# Changing a nanobody against an Lrp/AsnC family regulator

The starting design is a 113-residue nanobody (VHH) modelled against a helix and a nearby strand of an Lrp/AsnC family transcriptional regulator from Rhodosalinus. Every structure and every effect on binding described here is computed, not measured.

Target sequence, possibly one domain of the protein: MSTLVFVQLRCKPGTTYQVAEEIVLREIQSELYSTSGEWDLLMKLYIPEGEDVGKFINEKVLDIPGIERSLTTLTFKVF

Starting nanobody: DVQLQASGGGSVQAGGSLRLSCVASQNISSFMLLGWYRQVPGSQRERVALILPGGIQIAGSVEGRFTISRDNAKNSIYLQMNNLKPEDSAVYYCRAFVGRNYWGQGTQVTVSS

Modelled complex:
Amino acid sequence: MSTLVFVQLRCKPGTTYQVAEEIVLREIQSELYSTSGEWDLLMKLYIPEGEDVGKFINEKVLDIPGIERSLTTLTFKVF
Amino acid sequence: DVQLQASGGGSVQAGGSLRLSCVASQNISSFMLLGWYRQVPGSQRERVALILPGGIQIAGSVEGRFTISRDNAKNSIYLQMNNLKPEDSAVYYCRAFVGRNYWGQGTQVTVSS
């Protein structure tokens, strides 16, 4: 059973679209949006069964050039 | 709620050509990604050719033989496949990304030697 998480990303000025493009190329997300406020991108993704959430995000997402900060939100129940 | 309809697959002899089409249910001019992937049974789906804001990407195995294009007026993208080889046999899927992933149902390409 995969784990649904949301990741918000803050990107270096001028790099948000490059970061978004790389995320889409890696095919790790189910959804991706640009957002207003403190965060630049909101990503929905499913962590494969048996994978460590933090390790997966660190290895598959956070090495993308341009990401300055991230916030991962775990989910528990879908209504 | 974007629907993608892939077509144009078929059987062809090695060295032949096919042109795949993918029609979207809405305007594609602002999509983040449009492109083609392929999958052989038992293997992972692989990228073939993509249109991105940064430009066109073509997989090395098909570079020089395959060309991707689009027609925004027809909400369509195309994959022109020339000099086909048996290893190009696969189900070809079109993909669009605008907020989320959308996939077509696939079209079979079979290349016989």

Numbering runs sequentially along each chain rather than following an antibody scheme. The target's helix presents Tyr17, Ala20, Glu21, Val24 and Leu25, and the nanobody's CDR1 and CDR2 lie against it. Framework residues Tyr37 and Arg47 hydrogen-bond to the target's loop residue Glu27 and Leu25 backbone, respectively. CDR3 reaches from Val24 past Gln29 to the strand running from Ser30 to Tyr33.

All changes are in the nanobody. Each variant is built on and compared with the incumbent, the best design so far.

## F97Q and G99L

In CDR3, Phe97 rests against the target's Val24, Gln29, Glu31 and Leu32, while Gly99 forms a backbone-to-backbone hydrogen bond with Leu32. Do F97Q and G99L together weaken the modelled interaction?

Prediction: Yes, they weaken it, and no reliable pose emerges. Losing the ring or crowding the backbone pairing could each be responsible.

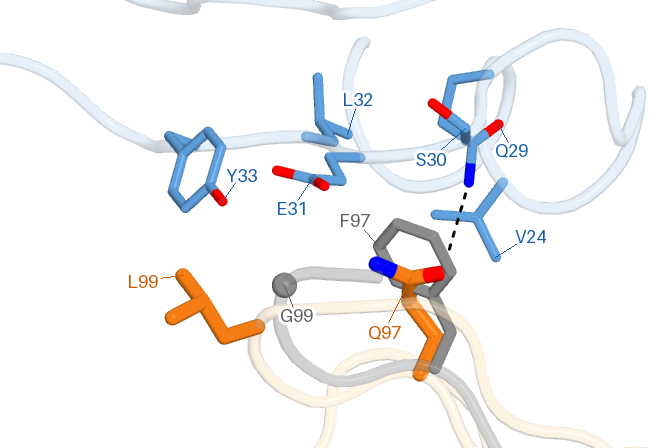
F97Q and G99L near target Val24 and Gln29 through Tyr33, with old side chains in gray, new ones in orange and target residues in blue. Dashes in these pictures mark polar contacts in a single prediction; the text follows the consensus of the predictions, so the two can differ.

## V98R

Val98 in CDR3 has no consistent contact with the target. Does V98R strengthen or weaken the predicted grip?

Prediction: Neither, it is essentially unchanged. Arginine finds no lasting partner either, and Arg47 loses its hydrogen bond to the target's Leu25. The incumbent stays.

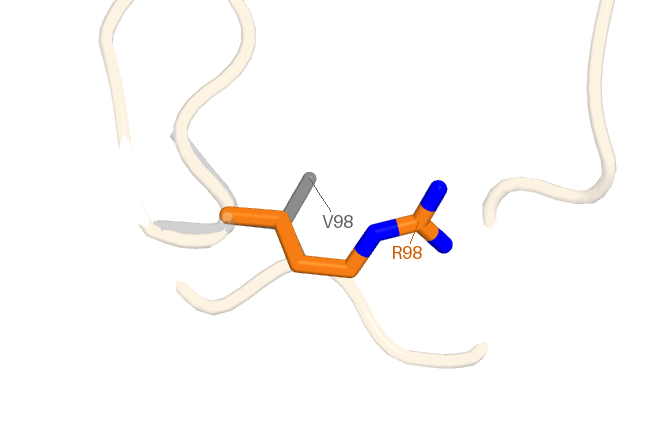
V98R, with no target residue near enough to draw.

## F97P

F97P alone replaces the ring lying between the target's Val24 and Leu32. Claim: this variant is predicted to bind better than the incumbent. Agree or disagree?

Prediction: Disagree; it binds worse, and its placement is uncertain. Proline offers less surface and restricts the backbone, which may distort CDR3.

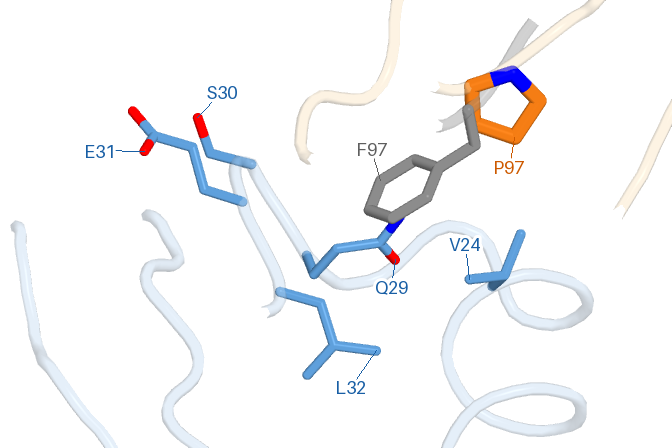
F97P beside target Val24 and Gln29 through Leu32.

## L33R and G54E

Leu33 in CDR1 touches the target's Val24, and the backbone of Gly54 in CDR2 hydrogen-bonds to Glu21. What happens to predicted binding with L33R and G54E?

Prediction: It likely goes down, with no dependable binding arrangement. A charge beside nonpolar Val24 and an acid beside Glu21 are both plausible causes.

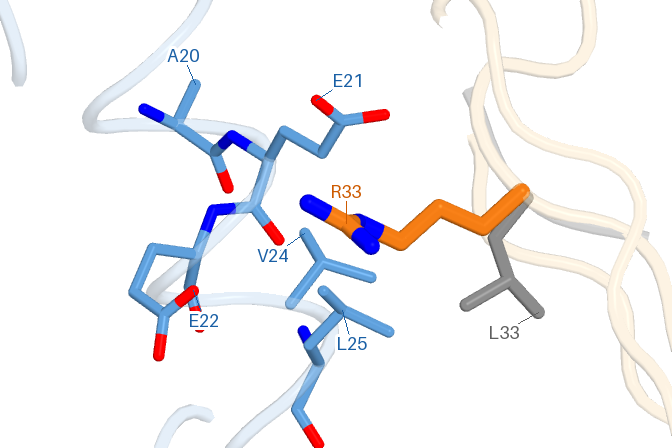
L33R, with the variant laid onto the earlier design's pose, near target Ala20, Glu21, Glu22, Val24 and Leu25.

## M32K

Met32 in CDR1 lies against the target's Ala20 and Glu21. Does M32K weaken the modelled interaction?

Prediction: Yes, it weakens it, and the nanobody cannot be placed with confidence. Although Glu21 offers an opposite charge, this spot probably favors a nonpolar side chain.

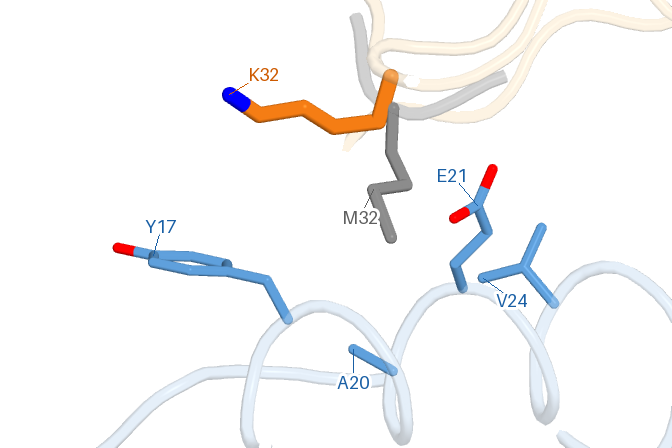
M32K beside target Tyr17, Ala20, Glu21 and Val24.

## Q57F and F97I

Gln57 in CDR2 touches the target's Leu25, and Phe97 spans Val24, Gln29, Glu31 and Leu32. Do Q57F and F97I strengthen or weaken the predicted grip?

Prediction: Neither, so the incumbent stays. Phe57 makes no stable contact, and Ile97 reaches only Val24. Arg47 also stops leaning on Leu25, and Arg95 loses its hydrogen bond to the Val24 backbone. The contacts do not explain why these losses are tolerated.

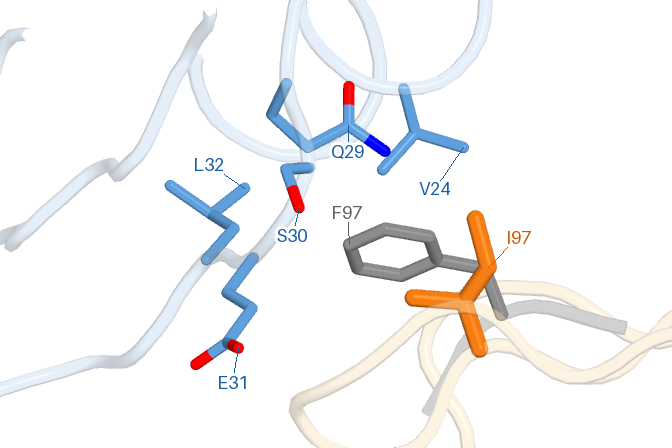
F97I beside target Val24 and Gln29 through Leu32.

## Q57Y and R95A

Gln57 meets the target's Leu25, while Arg95 in CDR3 hydrogen-bonds to the Val24 backbone and touches Glu27. Claim: Q57Y with R95A is predicted to outperform the incumbent. Agree or disagree?

Prediction: Disagree; it is about equal and is not kept. Tyr57 still meets Leu25, but Ala95 is out of steady contact. Met32 also parts from the target's Ala20, and Arg100 from Glu31. Arg95 may be dispensable, unless the tyrosine masks its loss.

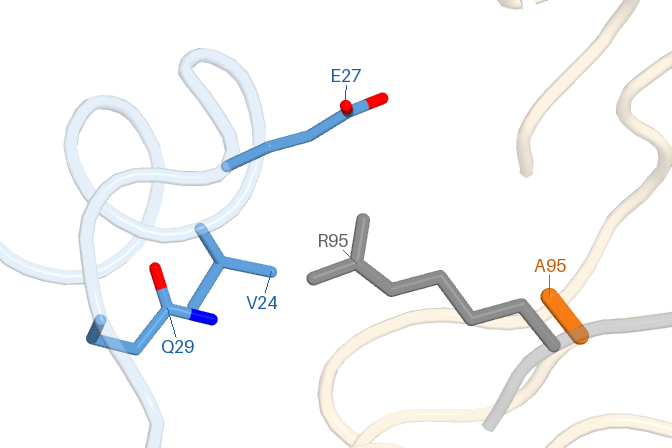
R95A near target Val24, Glu27 and Gln29.

## G54S and N101S

Gly54 bonds to the target's Glu21 through its backbone, and Asn101 in CDR3 only brushes Gln29 and Ser30. What happens to predicted binding with G54S and N101S?

Prediction: It likely goes up by a large margin, making this the new incumbent. Ser54 keeps the backbone bond and adds a hydroxyl hydrogen bond to Glu21. Ser101 grazes Ser30, and Tyr37 loses its bond to Glu27. A small donor beside a carboxylate is a plausible source of the gain, but neither change is tested alone.

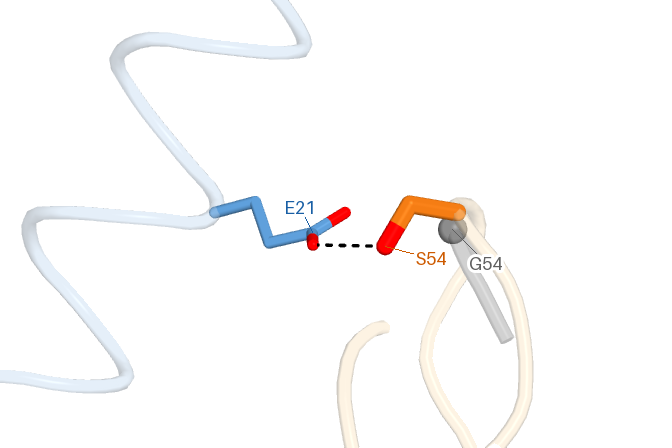
G54S beside target Glu21.

## I58Y

Ile58 in CDR2 makes no lasting target contact. Does I58Y weaken the modelled interaction?

Prediction: No, it is essentially unaffected, and the incumbent stays. Tyrosine does not engage the target either, so its extra bulk probably goes unused.

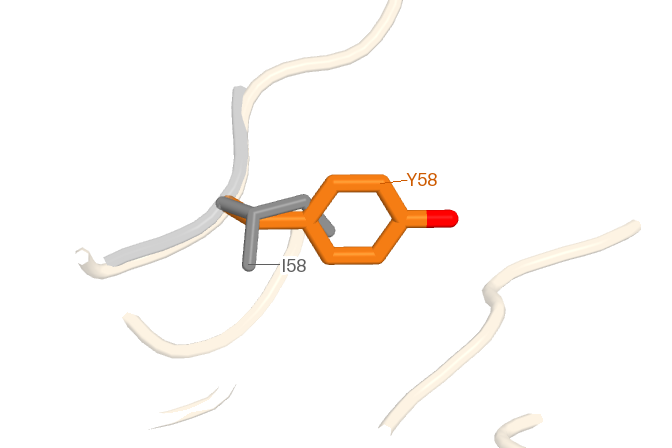
I58Y, with no target residue within drawing range.

## S54D

Ser54 hydrogen-bonds to the target's Glu21 through both backbone and side chain. Does S54D strengthen or weaken the predicted grip?

Prediction: It weakens it. Aspartate touches Glu21 and keeps the backbone bond, but the side-chain bond is gone. Two negative charges now sit close together and probably repel.

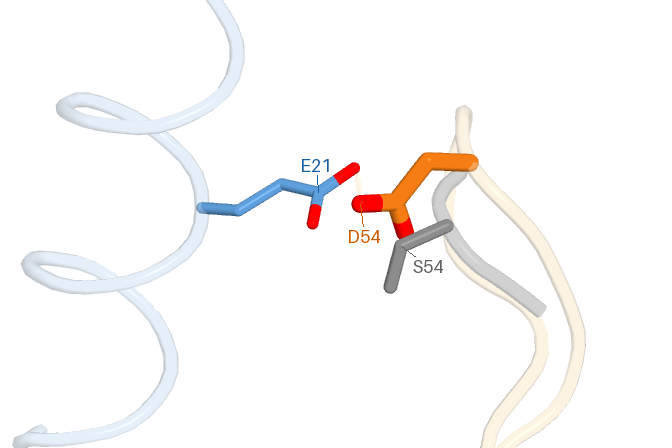
S54D beside target Glu21.

## P53K

In the incumbent, Pro53 of CDR2 only skims the target's Glu21. Claim: P53K is predicted to bind better. Agree or disagree?

Prediction: Disagree; it is about equal, so proline stays. Lys53 hydrogen-bonds to Glu21 through its backbone but forms no salt bridge. The new bond may merely offset the loss of proline's rigidity.

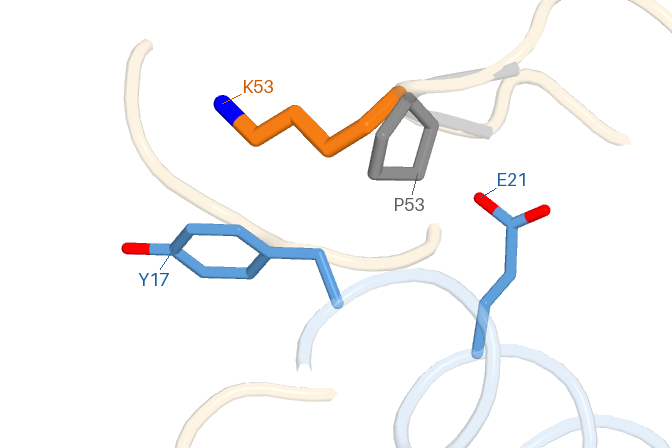
P53K near target Tyr17 and Glu21.

## I28V

Ile28 in CDR1 has no regular partner on the target. What happens to predicted binding with I28V?

Prediction: It likely stays put, and so does the incumbent. Valine also stays clear of the target, so trimming a methyl group here seems to matter little.

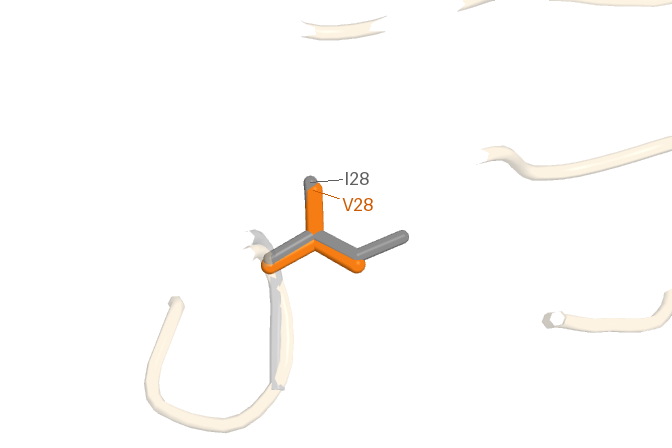
I28V, with no target residue close enough to show.

## R95Q

Arg95 hydrogen-bonds to the backbone of the target's Val24 and lies against Glu27. Does R95Q weaken the modelled interaction?

Prediction: No, the interaction tightens, and this variant becomes the incumbent. Gln95 has no steady target contact itself. However, Tyr37 regains its hydrogen bond to Glu27, and Arg47 now touches that glutamate and forms a salt bridge with it.

Removing the long arginine may free Glu27 for these framework partners. The earlier R95A variant shows no such gain, so glutamine itself or the differences elsewhere may also matter.

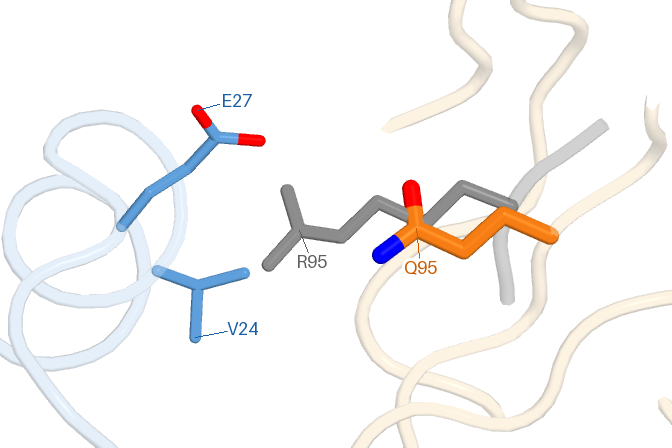
R95Q near target Val24 and Glu27.

## F97L

Phe97 now rests against the target's Val24, Gln29 and Leu32. Does F97L strengthen or weaken the predicted grip?

Prediction: It weakens it. Leucine reaches only Val24, and a regained contact between the nanobody's Arg100 and the target's Glu31 does not compensate. The ring's reach probably helps, although F97I is tolerated alongside Q57F in the weaker starting design.

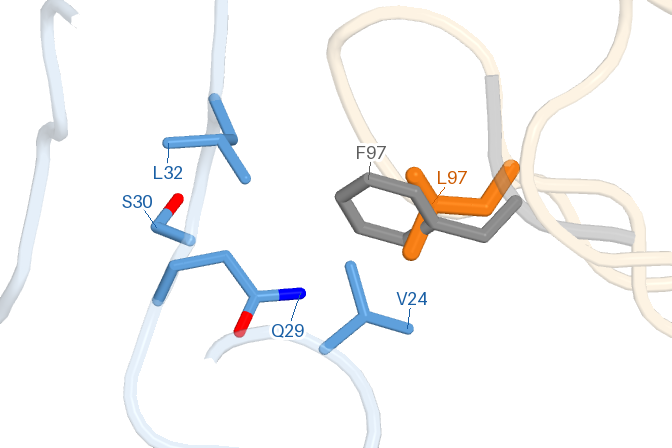
F97L beside target Val24, Gln29, Ser30 and Leu32.

## M32F

The nanobody's Met32 now touches the target's Ala20, Glu21 and Val24. Claim: M32F is predicted to bind better than the incumbent. Agree or disagree?

Prediction: Agree, it binds better and becomes the incumbent. Phe32 keeps those contacts and extends to Tyr17, while Leu33 leaves Val24 and Arg47 loses its packing against Glu27 but keeps the salt bridge. A broad nonpolar ring probably covers this helix face more fully than methionine does.

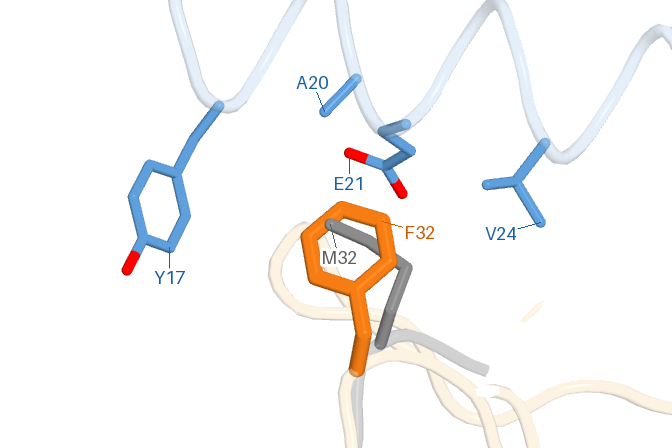
M32F beside target Tyr17, Ala20, Glu21 and Val24.

## L52E

Leu52 in CDR2 nestles against the target's Glu21 and Leu25. What happens to predicted binding with L52E?

Prediction: It likely goes down sharply. Glutamate gives up that packing and brings a negative charge close to Glu21, although Pro53 gains contact there. As with S54D, repulsion is a likely cause, here compounded by the lost nonpolar contact with Leu25.

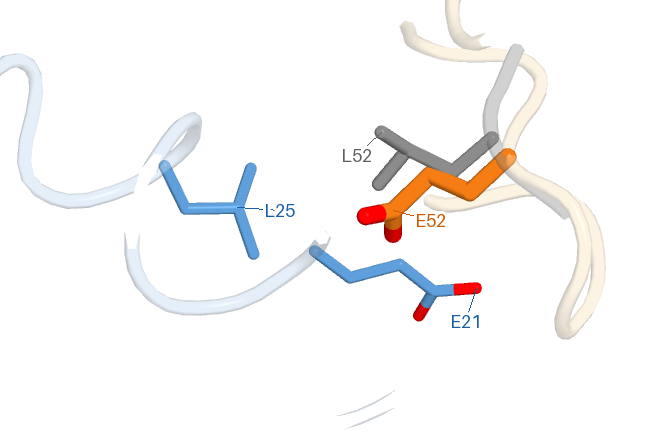
L52E beside target Glu21 and Leu25.

## F97N

The incumbent's Phe97 still bridges the target's Val24, Gln29 and Leu32. Does F97N weaken the modelled interaction?

Prediction: Yes, it weakens it greatly. Asparagine touches only Val24, and Tyr37 loses its hydrogen bond to Glu27. A short polar side chain probably both underfills this site and suits its nonpolar residues poorly.

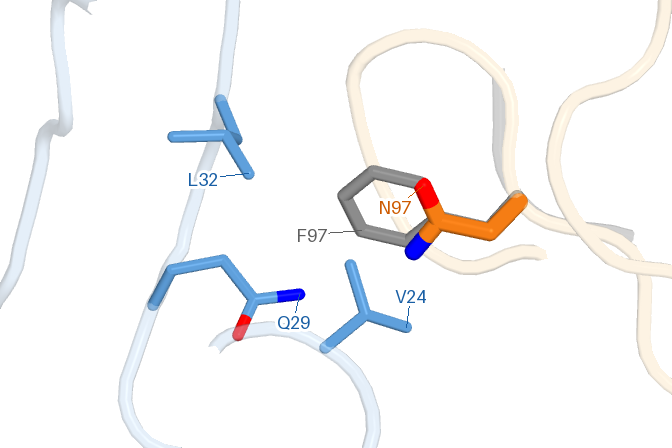
F97N beside target Val24, Gln29 and Leu32.

## G99L

Gly99 pairs its backbone with that of the target's Leu32. Does G99L on its own strengthen or weaken the predicted grip?

Prediction: It weakens it severely, leaving no trustworthy pose. The loop may need glycine's flexibility or small size to approach the strand. This change could also have contributed to the earlier result for F97Q with G99L.

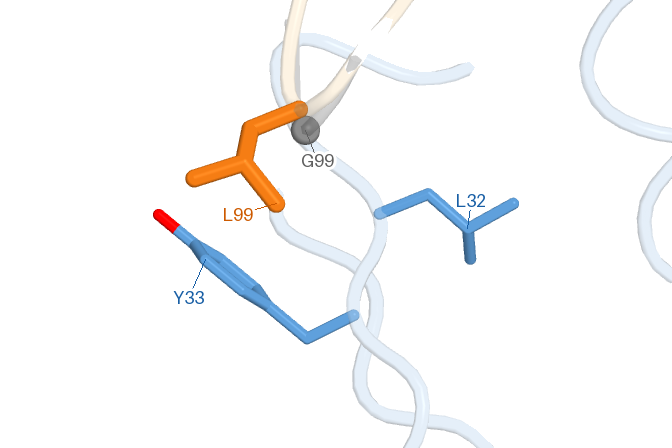
G99L beside target Leu32 and Tyr33.

## F32Y

Phe32 covers the target's Tyr17, Ala20, Glu21 and Val24. Claim: F32Y, which adds a hydroxyl, is predicted to bind better than the incumbent. Agree or disagree?

Prediction: Disagree; it binds far worse. Tyr32 hydrogen-bonds to the target backbone at Tyr17 and Glu21 and still touches Glu21 and Val24, but it no longer packs against Tyr17 or Ala20. Accommodating the hydroxyl probably shifts the ring and costs more than the new bonds return.

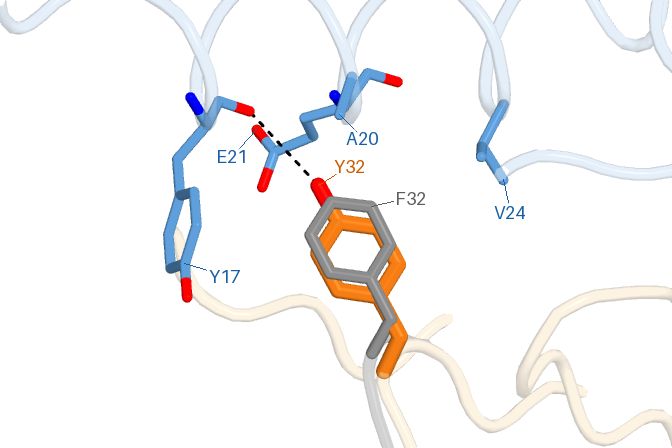
F32Y beside target Tyr17, Ala20, Glu21 and Val24.

## The resulting design

The best design overall carries M32F, G54S, R95Q and N101S. It is predicted to bind far better than the start, with moderate confidence in the modelled interface.

Final sequence: DVQLQASGGGSVQAGGSLRLSCVASQNISSFFLLGWYRQVPGSQRERVALILPSGIQIAGSVEGRFTISRDNAKNSIYLQMNNLKPEDSAVYYCQAFVGRSYWGQGTQVTVSS

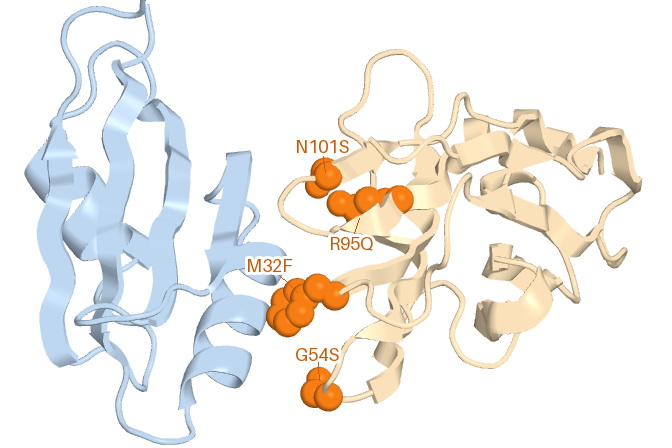
The whole final complex, with the target in pale blue, the nanobody in pale orange and side chains that differ from the start as orange spheres.

## What this target wants from a binder

The predictions favor nonpolar cover for the target's helix. Phenylalanine at nanobody position 32 spans Tyr17, Ala20, Glu21 and Val24, where methionine does less well and lysine and tyrosine fare poorly. Leucine at position 52 covers Glu21 and Leu25.

For the target's acidic residues, the predictions favor well-placed donors. Serine at position 54, introduced together with N101S, hydrogen-bonds to Glu21. Framework Tyr37 and Arg47 engage Glu27, with glutamine preferred over arginine at position 95. Toward the strand, the favored residues are phenylalanine at position 97, bridging Val24, Gln29 and Leu32, and glycine at position 99 for backbone pairing with Leu32.

The predictions argue against acids at positions 52 and 54, leucine, asparagine or proline at 97, and leucine at 99. The changes tried at positions 28, 58 and 98, which lack steady target contact, make little computed difference. Extra hydrogen bonds alone do not ensure a predicted gain, especially when they come at the expense of nonpolar packing.